Q: A tryptophan sits on one helix of the site, with an arginine right beside it. The target is a toxin from Jannaschia aquimarina, possibly just one domain of it, and the binder is a nanobody, numbered sequentially rather than by an antibody scheme.

Target: MGERWTLTQRAEGDLADIWRFGVRKWSIEQADRYQDAILDVLDMLGRHPGIAPRRDHLLPGLRAFPHASHVIFYRATDPDRGGIEILRIGHGRQDWSALIR

Starting nanobody: QVQLVESGGGLVQAEGSLRLSCLVSGDVSNFGSQGWYRQAPGKQREFVARIISDGDAIYADSVRGRFTISKDNSKKTLYLQMGSLQPEDTAVYYCRLIGPSSYWGQGTQVTVSS

Predicted complex (target, then binder):
């Protein structure tokens, strides 16, 4: 069985930046908890790729799932293989068009 | 299927050094950052060090300057070089891979005698 979700290099950086911010703002423990919650959401999205609304105006096939103050941008990787690719994890107040570009 | 196996633990005298290794097996072509955590008897698991994909390393204040995290991607191995060890560093040390289905090793015991 392949992985249910994968991160692009940009999305990996986004997740790391979110963790770094949480460490500076709150604590390592809280940053870990928030990161773990994001990972649980990614697992759920991998199991249910169609759960989030489509955002085709930003990128064909794109879906966006909000979690707390962030938004997870993903798409299905292959209709025959299942799974999702996480493209970006941005802050809800960011310019989504610029983030996805 | 992914597995993480820690090694390098043991008994060491205070002010001594140890190098922990964590071998990552299985297909992890898209995993992110890697880190070390520890759990002392009667305490919650706590963060020790993390290395991010760009090579940046972050440390808990309690180990900064004494521990060094590194990785060797060709060997799929994460390392923790521990120096100036003290009895309060005694714990089970776990490696962790940040990726699909949060991966943890089974742990390796480090005991620092005074």
């Amino acid at each position: 069985m392949g992985e249910r979700w994968t991160l692009t290099q940009r999305a990996e950086g986004d997740l790391a930046d979110i963790w770094r911010f949480g460490v500076r703002k709150w604590s390592i423990e809280q940053a870990d908890r928030y990161q773990d919650a994001i990972l649980d959401v990614l697992d759920m999205l991998g199991r249910h790729p169609g759960i989030a609304p489509r955002r085709d105006h930003l990128l064909p096939g794109l879906r966006a799932f909000p979690h707390a103050s962030h938004v997870i941008f993903y798409r299905a990787t292959d209709p025959d293989r299942g799974g999702i690719e996480i493209l970006r994890i941005g802050h809800g107040r960011q310019d989504w068009s610029a983030l996805i570009r | 299927q992914v597995q993480l196996v820690e090694s390098g633990g043991g008994l060491v005298q205070a002010e001594g050094s140890l190098r922990l290794s964590c071998l990552v097996s299985g297909d992890v072509s898209n995993f992110g950052s890697q880190g070390w955590y520890r759990q002392a008897p009667g305490k919650q698991r706590e963060f020790v060090a993390r290395i991010i994909s760009d090579g940046d390393a972050i440390y808990a204040d309690s180990v900064r300057g004494r521990f060094t995290i590194s990785k060797d991607n060709s060997k799929k191995t994460l390392y923790l070089q521990m120096g100036s060890l003290q009895p309060e560093d005694t714990a089970v040390y776990y490696c962790r891979l940040i990726g699909p289905s949060s991966y943890w090793g089974q742990g390796t015991q480090v005991t620092v005698s005074s």

How do the two meet?

A: Every structure and outcome here is computed, and none has been tested by experiment. The nanobody's CDR2 and framework cover a helical surface that includes the target's Trp19, Arg20 and Asp32. CDR3 reaches the target's Asp36, Leu39 and Trp5.

Q: The first round makes two replacements in the nanobody, Asp27Thr and Asp56Tyr. Asp27 in CDR1 grazes the target's Glu3, and Asp56 in CDR2 forms a salt bridge with its Arg20. What happens?

A: The pair is predicted to be very damaging, and no reliable pose emerges. Losing the charge opposite Arg20 may contribute, but the two effects cannot be separated here.

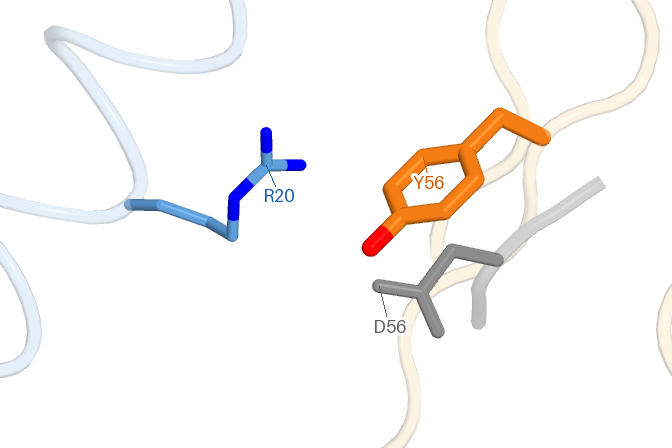
Asp56Tyr beside the target's Arg20, with the old side chain gray, the new one orange and target residues blue. Dashes in these pictures mark polar contacts in a single prediction; the discussion ignores those that don't recur across predictions.

Q: Back on the starting design, what about Ile58Tyr with Arg96Gly? Ile58 in CDR2 rests on the target's Trp19, and Arg96 in CDR3 pairs with its Asp36.

A: This ranks lower, with no dependable placement. Glycine cannot form the salt bridge, which is a possible cause, though the tyrosine's share is unknown.

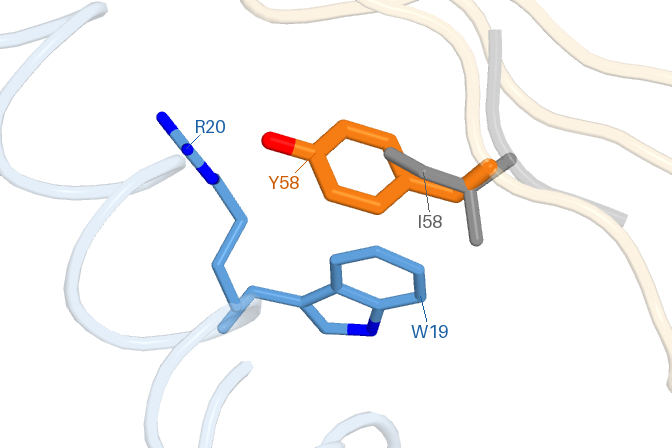
Ile58Tyr with the target's Trp19 and Arg20.

Q: Gly32 in the nanobody's CDR1 only brushes the target's Glu12. How does Gly32Phe fare?

A: It is predicted to impair binding. The pose is uncertain, so contacts offer no explanation, but a large ring may not fit where there was no side chain.

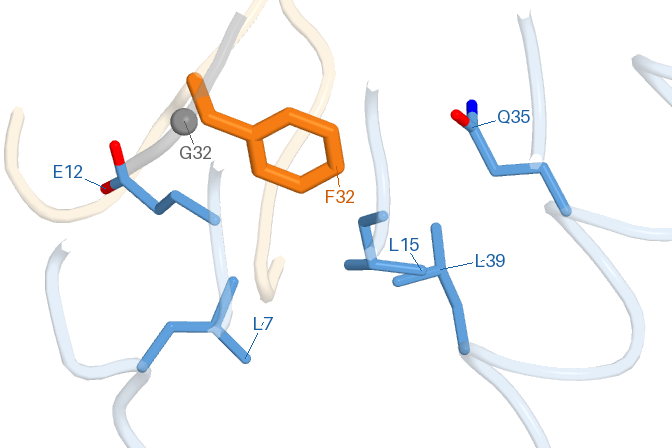
Gly32Phe among the target's Leu7, Glu12, Leu15, Gln35 and Leu39.

Q: And Gly32Pro with Ile58Leu, changing that glycine near the target's Glu12 and the isoleucine on its Trp19?

A: The design ranks far lower and has no trustworthy pose. Proline restricts the backbone and leucine branches differently from isoleucine, so either could be responsible.

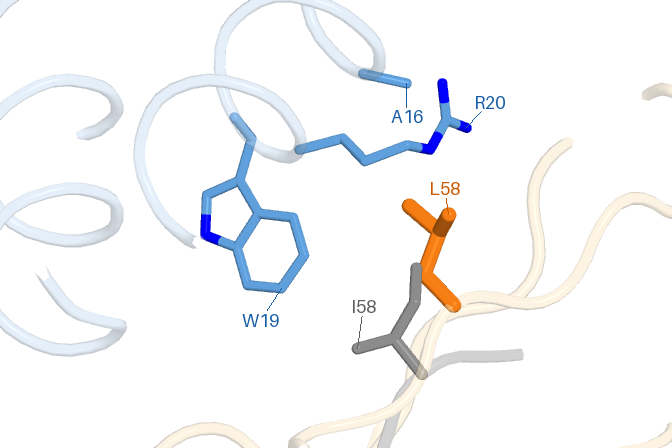
Ile58Leu near the target's Ala16, Trp19 and Arg20.

Q: Ile52 in CDR2 lies against the target's Ala16 and Arg20. What does Ile52Phe do?

A: It is predicted to improve binding greatly, and it becomes the current lead. Phe52 keeps both contacts and adds the target's Trp19. Alanine's small side chain probably leaves room for a ring, which can then cover the tryptophan and the nonpolar stem of the arginine.

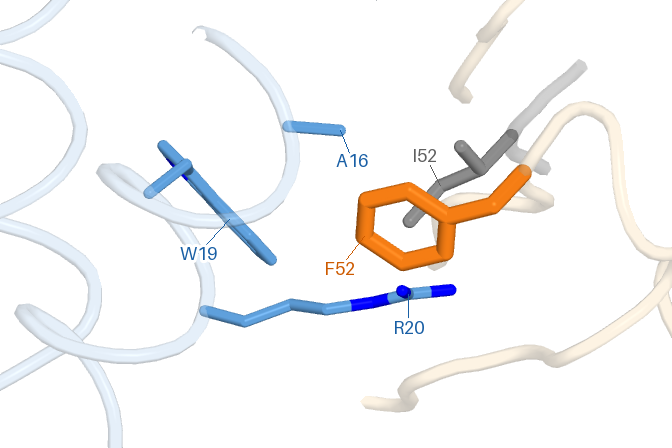
Ile52Phe with the target's Ala16, Trp19 and Arg20.

Q: Next come Ser33Val and Phe52Val. Ser33 in CDR1 skims the target's Glu12, while Phe52 spans its Ala16, Trp19 and Arg20.

A: Together they are predicted to destabilize the complex severely. Val33 still hardly meets Glu12, Val52 no longer reaches Ala16, and the nanobody's Asp54 loses its salt bridge to Arg20. Valine may underfill the space at 52, though Val33 could also matter.

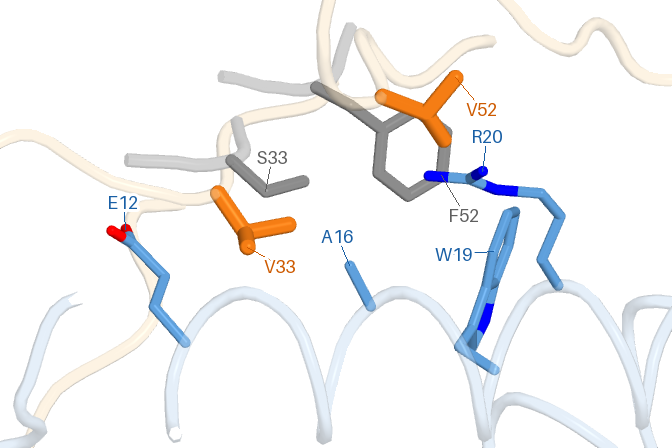
Phe52Val and Ser33Val with the target's Glu12, Ala16, Trp19 and Arg20.

Q: What about Asp56Tyr alone on the current lead, where the aspartate pairs with the target's Arg20?

A: It is predicted to be very harmful. Tyrosine lies against Arg20 but cannot offset its charge. A small acidic group seems to suit this spot better than a bulky neutral ring.

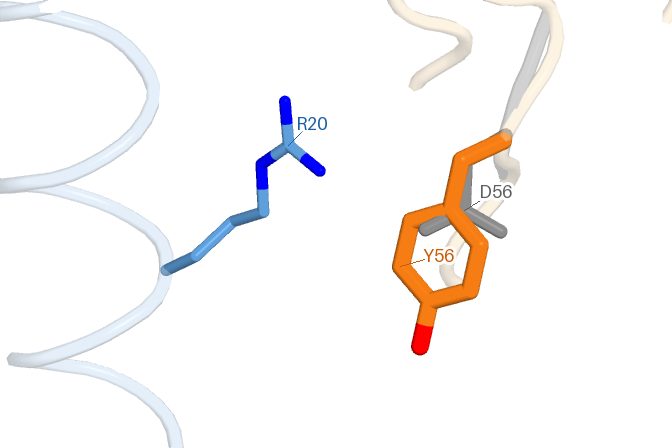
Asp56Tyr next to the target's Arg20.

Q: The nanobody's Arg50, in CDR2, leans on the target's Trp19 and hydrogen-bonds to its Gln35. How does Arg50Thr compare?

A: It ranks lower. Threonine still touches Trp19, but the hydrogen bond is gone, presumably because the side chain is too short. The positive charge goes too.

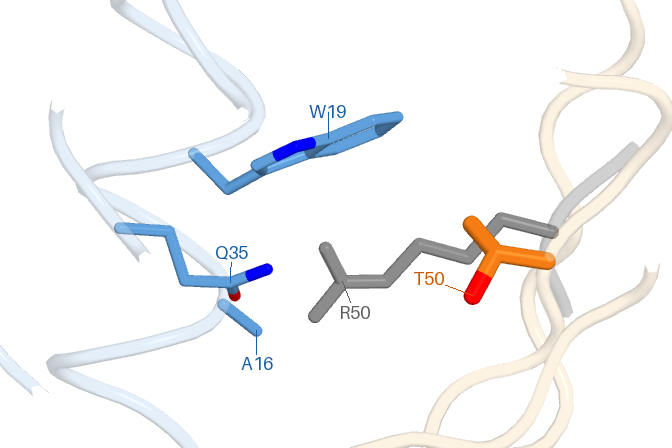
Arg50Thr with the target's Ala16, Trp19 and Gln35.

Q: Suppose Phe52Ser is combined with Arg96Asn, changing the ring on the target's Ala16, Trp19 and Arg20 and the partner of its Asp36.

A: A large loss of binding is predicted, without a credible pose. Serine offers little surface for packing and asparagine has no charge, so two anchors probably weaken at once.

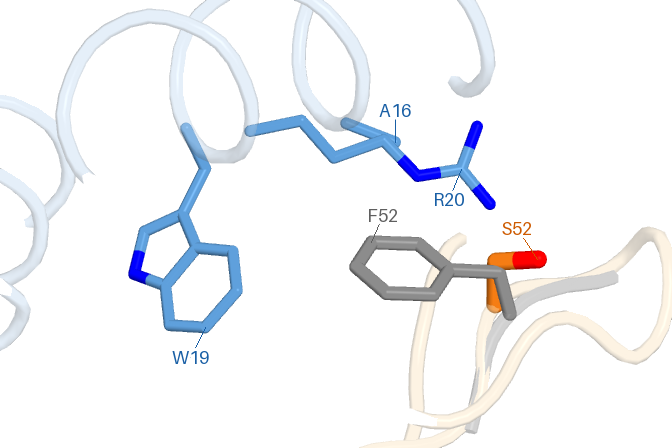
Phe52Ser, laid onto the earlier design's pose, with the target's Ala16, Trp19 and Arg20.

Q: In the current lead, the backbone of the nanobody's Gly32 hydrogen-bonds to the target's Glu12. What does Gly32Phe do in this setting?

A: It ranks far lower. The ring does contact the target's Leu7, Glu12, Leu15 and Leu39, but the backbone hydrogen bond disappears. The nanobody's Tyr37 also stops packing on the target's Asp32, Ile98 leaves the target's Gln35, and Tyr103 loses its hydrogen bond to the target's Glu3. The ring may make room for itself by displacing its neighbors.

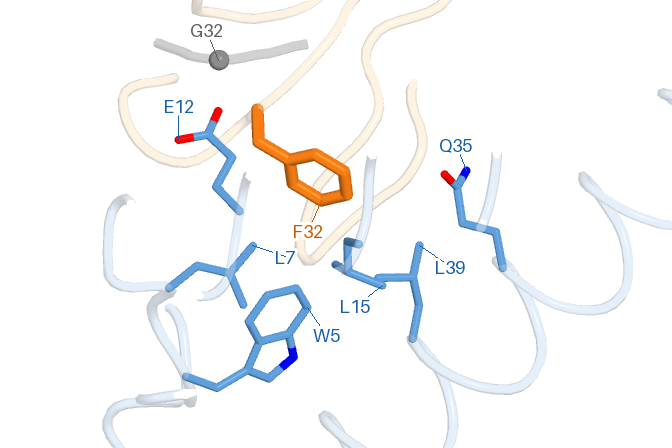
Gly32Phe amid the target's Trp5, Leu7, Glu12, Leu15, Gln35 and Leu39.

Q: Now Ile58Tyr by itself, replacing the isoleucine that sits on the target's Trp19?

A: This is predicted to be advantageous, and the current lead now carries Phe52 and Tyr58. The tyrosine covers the target's Trp19, Arg20 and Val23, and the pose shifts. In CDR3, Pro100 gains a backbone-to-backbone hydrogen bond with the target's Leu7, while Ser101 takes over its contact with the target's Trp5.

Wider packing and the new bond apparently outweigh the loss of Asp56's salt bridge to Arg20. That hints that Asp56Tyr costs more than just its bridge, and that Arg96Gly is the likelier problem in the earlier pairing with Ile58Tyr, although the background differs.

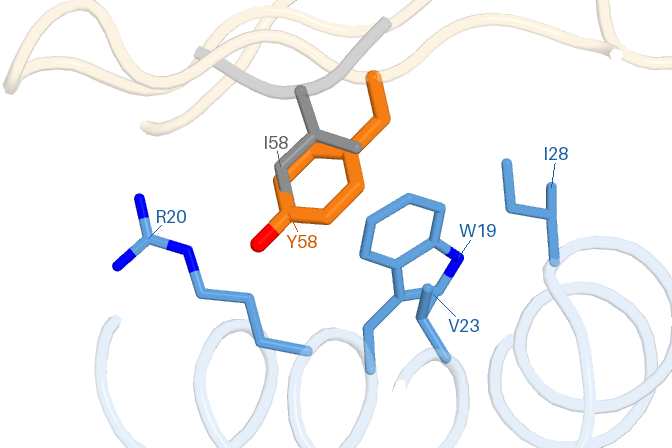
Ile58Tyr with the target's Trp19, Arg20, Val23 and Ile28.

Q: How about Arg96Lys with Tyr103Met, both in CDR3? Arg96 pairs with the target's Asp36, and Tyr103 both packs against and hydrogen-bonds to its Glu3.

A: They are predicted to impair binding sharply. Lysine keeps the salt bridge, but methionine finds no lasting contact. Pro100 returns to the target's Trp5 in place of Ser101 and loses its bond to the target's Leu7. Tyr103 may help hold the loop in position, though lysine's different geometry could also contribute.

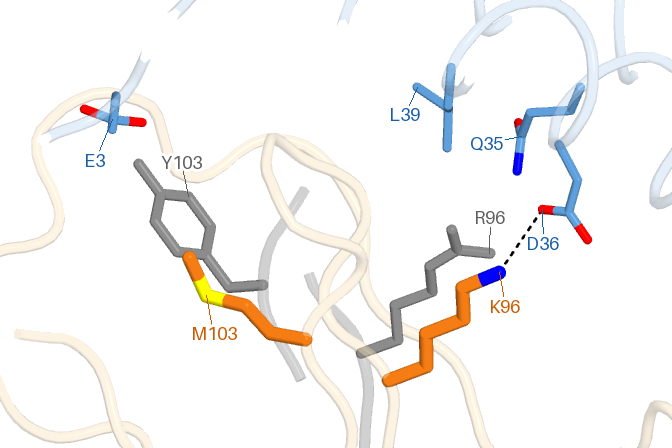
Arg96Lys and Tyr103Met with the target's Glu3, Gln35, Asp36 and Leu39.

Q: The same loop next gets Pro100Ser and Ser102Asp. Pro100 bonds through its backbone to the target's Leu7, and Ser102 lightly touches its Trp5 and Leu39.

A: The pair is predicted to be helpful, and both join the current lead. Ser100 retains the backbone bond, Asp102 sits more firmly on Trp5 and Leu39, and Asp56 regains its salt bridge to the target's Arg20. The loop may settle better against the target's strand, but neither replacement can be credited alone.

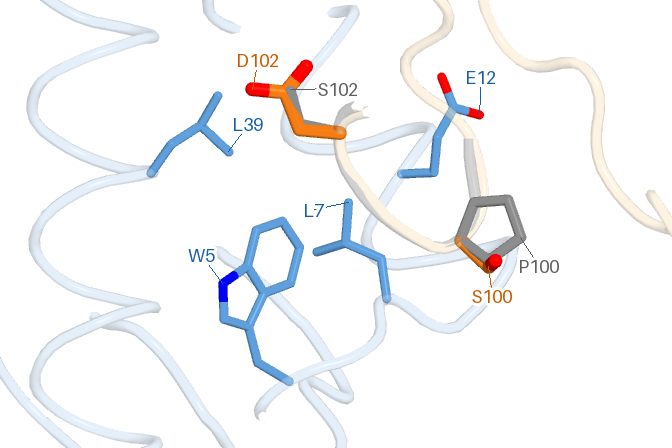
Pro100Ser and Ser102Asp with the target's Trp5, Leu7, Glu12 and Leu39.

Q: Arg50 still contacts the target's Trp19 and Gln35. What if Arg50Glu reverses its charge?

A: That is predicted to be highly damaging, and the placement becomes uncertain. The target's Asp32 is nearby, so repulsion between two acids is a plausible reason.

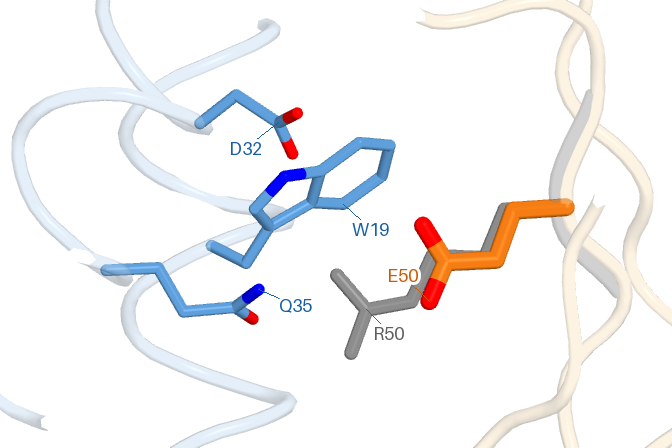
Arg50Glu, laid onto the earlier design's pose, with the target's Trp19, Asp32 and Gln35.

Q: And Arg50Tyr, at that same spot between the target's Trp19 and Gln35?

A: It is predicted to destabilize the complex. Tyrosine preserves both the packing and the hydrogen bond, and the nanobody's Ile98 gains contact with Gln35, so the contacts do not explain the drop. Together with threonine and glutamate, it suggests that arginine's positive charge matters.

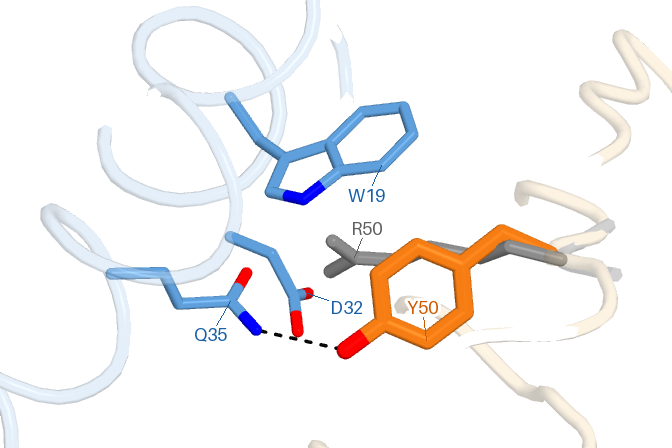
Arg50Tyr with the target's Trp19, Asp32 and Gln35.

Q: Another round joins Arg50Pro with Ser100Leu. The arginine meets the target's Trp19 and Gln35, and the serine's backbone bonds to its Leu7.

A: This ranks much lower, with no convincing pose. Proline removes the charge and may distort the nanobody's strand, while leucine could crowd CDR3. Their shares are unknown.

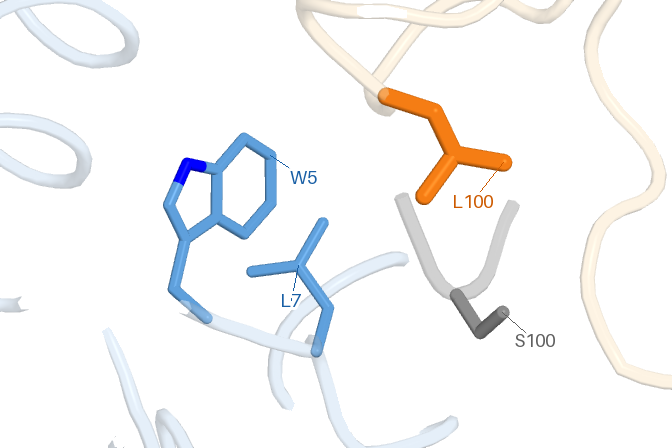
Ser100Leu, laid onto the earlier design's pose, with the target's Trp5 and Leu7.

Q: What of Arg50Phe with Asp102Gln? Besides the arginine on the target's Trp19 and Gln35, this changes the aspartate on its Trp5 and Leu39.

A: The combination is predicted to be very harmful. Phe50 leaves Trp19 and only grazes Gln35. Gln102 keeps its packing and adds a hydrogen bond to the target's Asp43. The nanobody's Asn30 and Ser53 gain hydrogen bonds to the target's Leu7 backbone and Glu12, respectively, and Tyr58 trades the target's Arg20 for Ile28.

However, Ser100 loses its bond to Leu7, and Ser101 leaves the target's Glu3. The new bonds seem not to make up for these losses, and the cause cannot be pinned on one replacement.

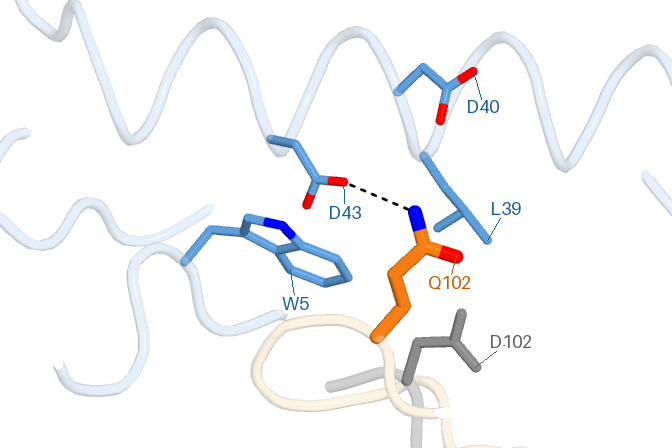
Asp102Gln with the target's Trp5, Leu39, Asp40 and Asp43.

Q: And Arg96Trp with Ile98Thr in CDR3? Arg96 pairs with the target's Asp36, while Ile98 has only glancing contact with its Glu12, Leu15 and Gln35.

A: It ranks far lower and yields no reliable pose. Tryptophan puts bulk where a charge pair was, and threonine reduces the loop's nonpolar surface. Either or both may be responsible.

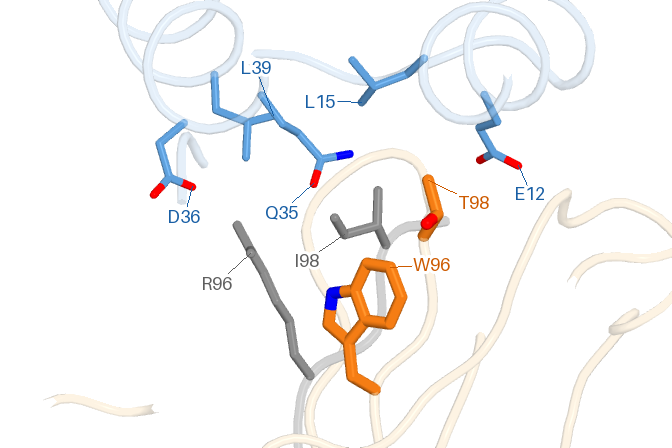
Ile98Thr and Arg96Trp with the target's Glu12, Leu15, Gln35, Asp36 and Leu39.

Q: Which design comes out best overall?

A: The one carrying Ile52Phe, Ile58Tyr, Pro100Ser and Ser102Asp. It ranks far higher than the start, and its interface is predicted with confidence.

Final nanobody: QVQLVESGGGLVQAEGSLRLSCLVSGDVSNFGSQGWYRQAPGKQREFVARIFSDGDAYYADSVRGRFTISKDNSKKTLYLQMGSLQPEDTAVYYCRLIGSSDYWGQGTQVTVSS

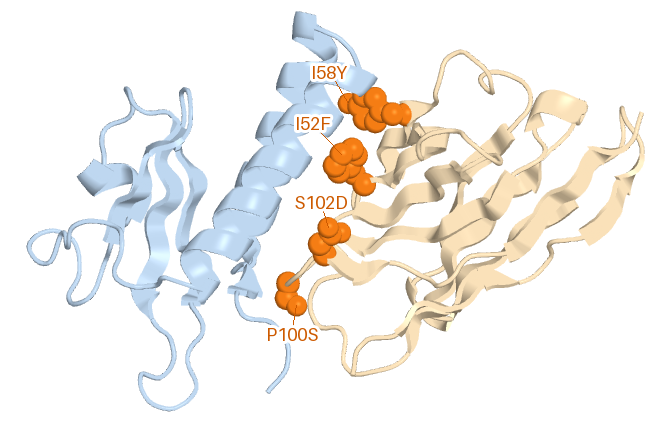
The whole final complex, with the target pale blue, the nanobody pale orange and the side chains that differ from the start as orange spheres.

Q: What does this target want from a binder?

A: The predictions favor aromatic side chains at nanobody positions 52 and 58, covering the target's Trp19 and Arg20 and extending to its Ala16 and Val23. Framework Phe47 adds packing on the target's Trp19 and Ile28, and Tyr37 hydrogen-bonds to its Asp32, though neither is varied here.

They also favor matched charges, with the nanobody's Asp54 and Asp56 facing the target's Arg20, and Arg96 facing its Asp36. Every design replacing Arg96 ranks lower, although each includes a second replacement. At 50, arginine outranks every alternative tried, even one that makes the same contacts.

In CDR3, the favored arrangement has Ser100's backbone bonded to the target's Leu7, with Ser101, Asp102 and Tyr103 lying across its Glu3, Trp5 and Leu39. The predictions argue against a bulky ring at nanobody position 32 or 56, an acid at 50 and, less certainly, a small side chain at 52. Extra contacts are not enough when they come at the cost of the ones that position the nanobody.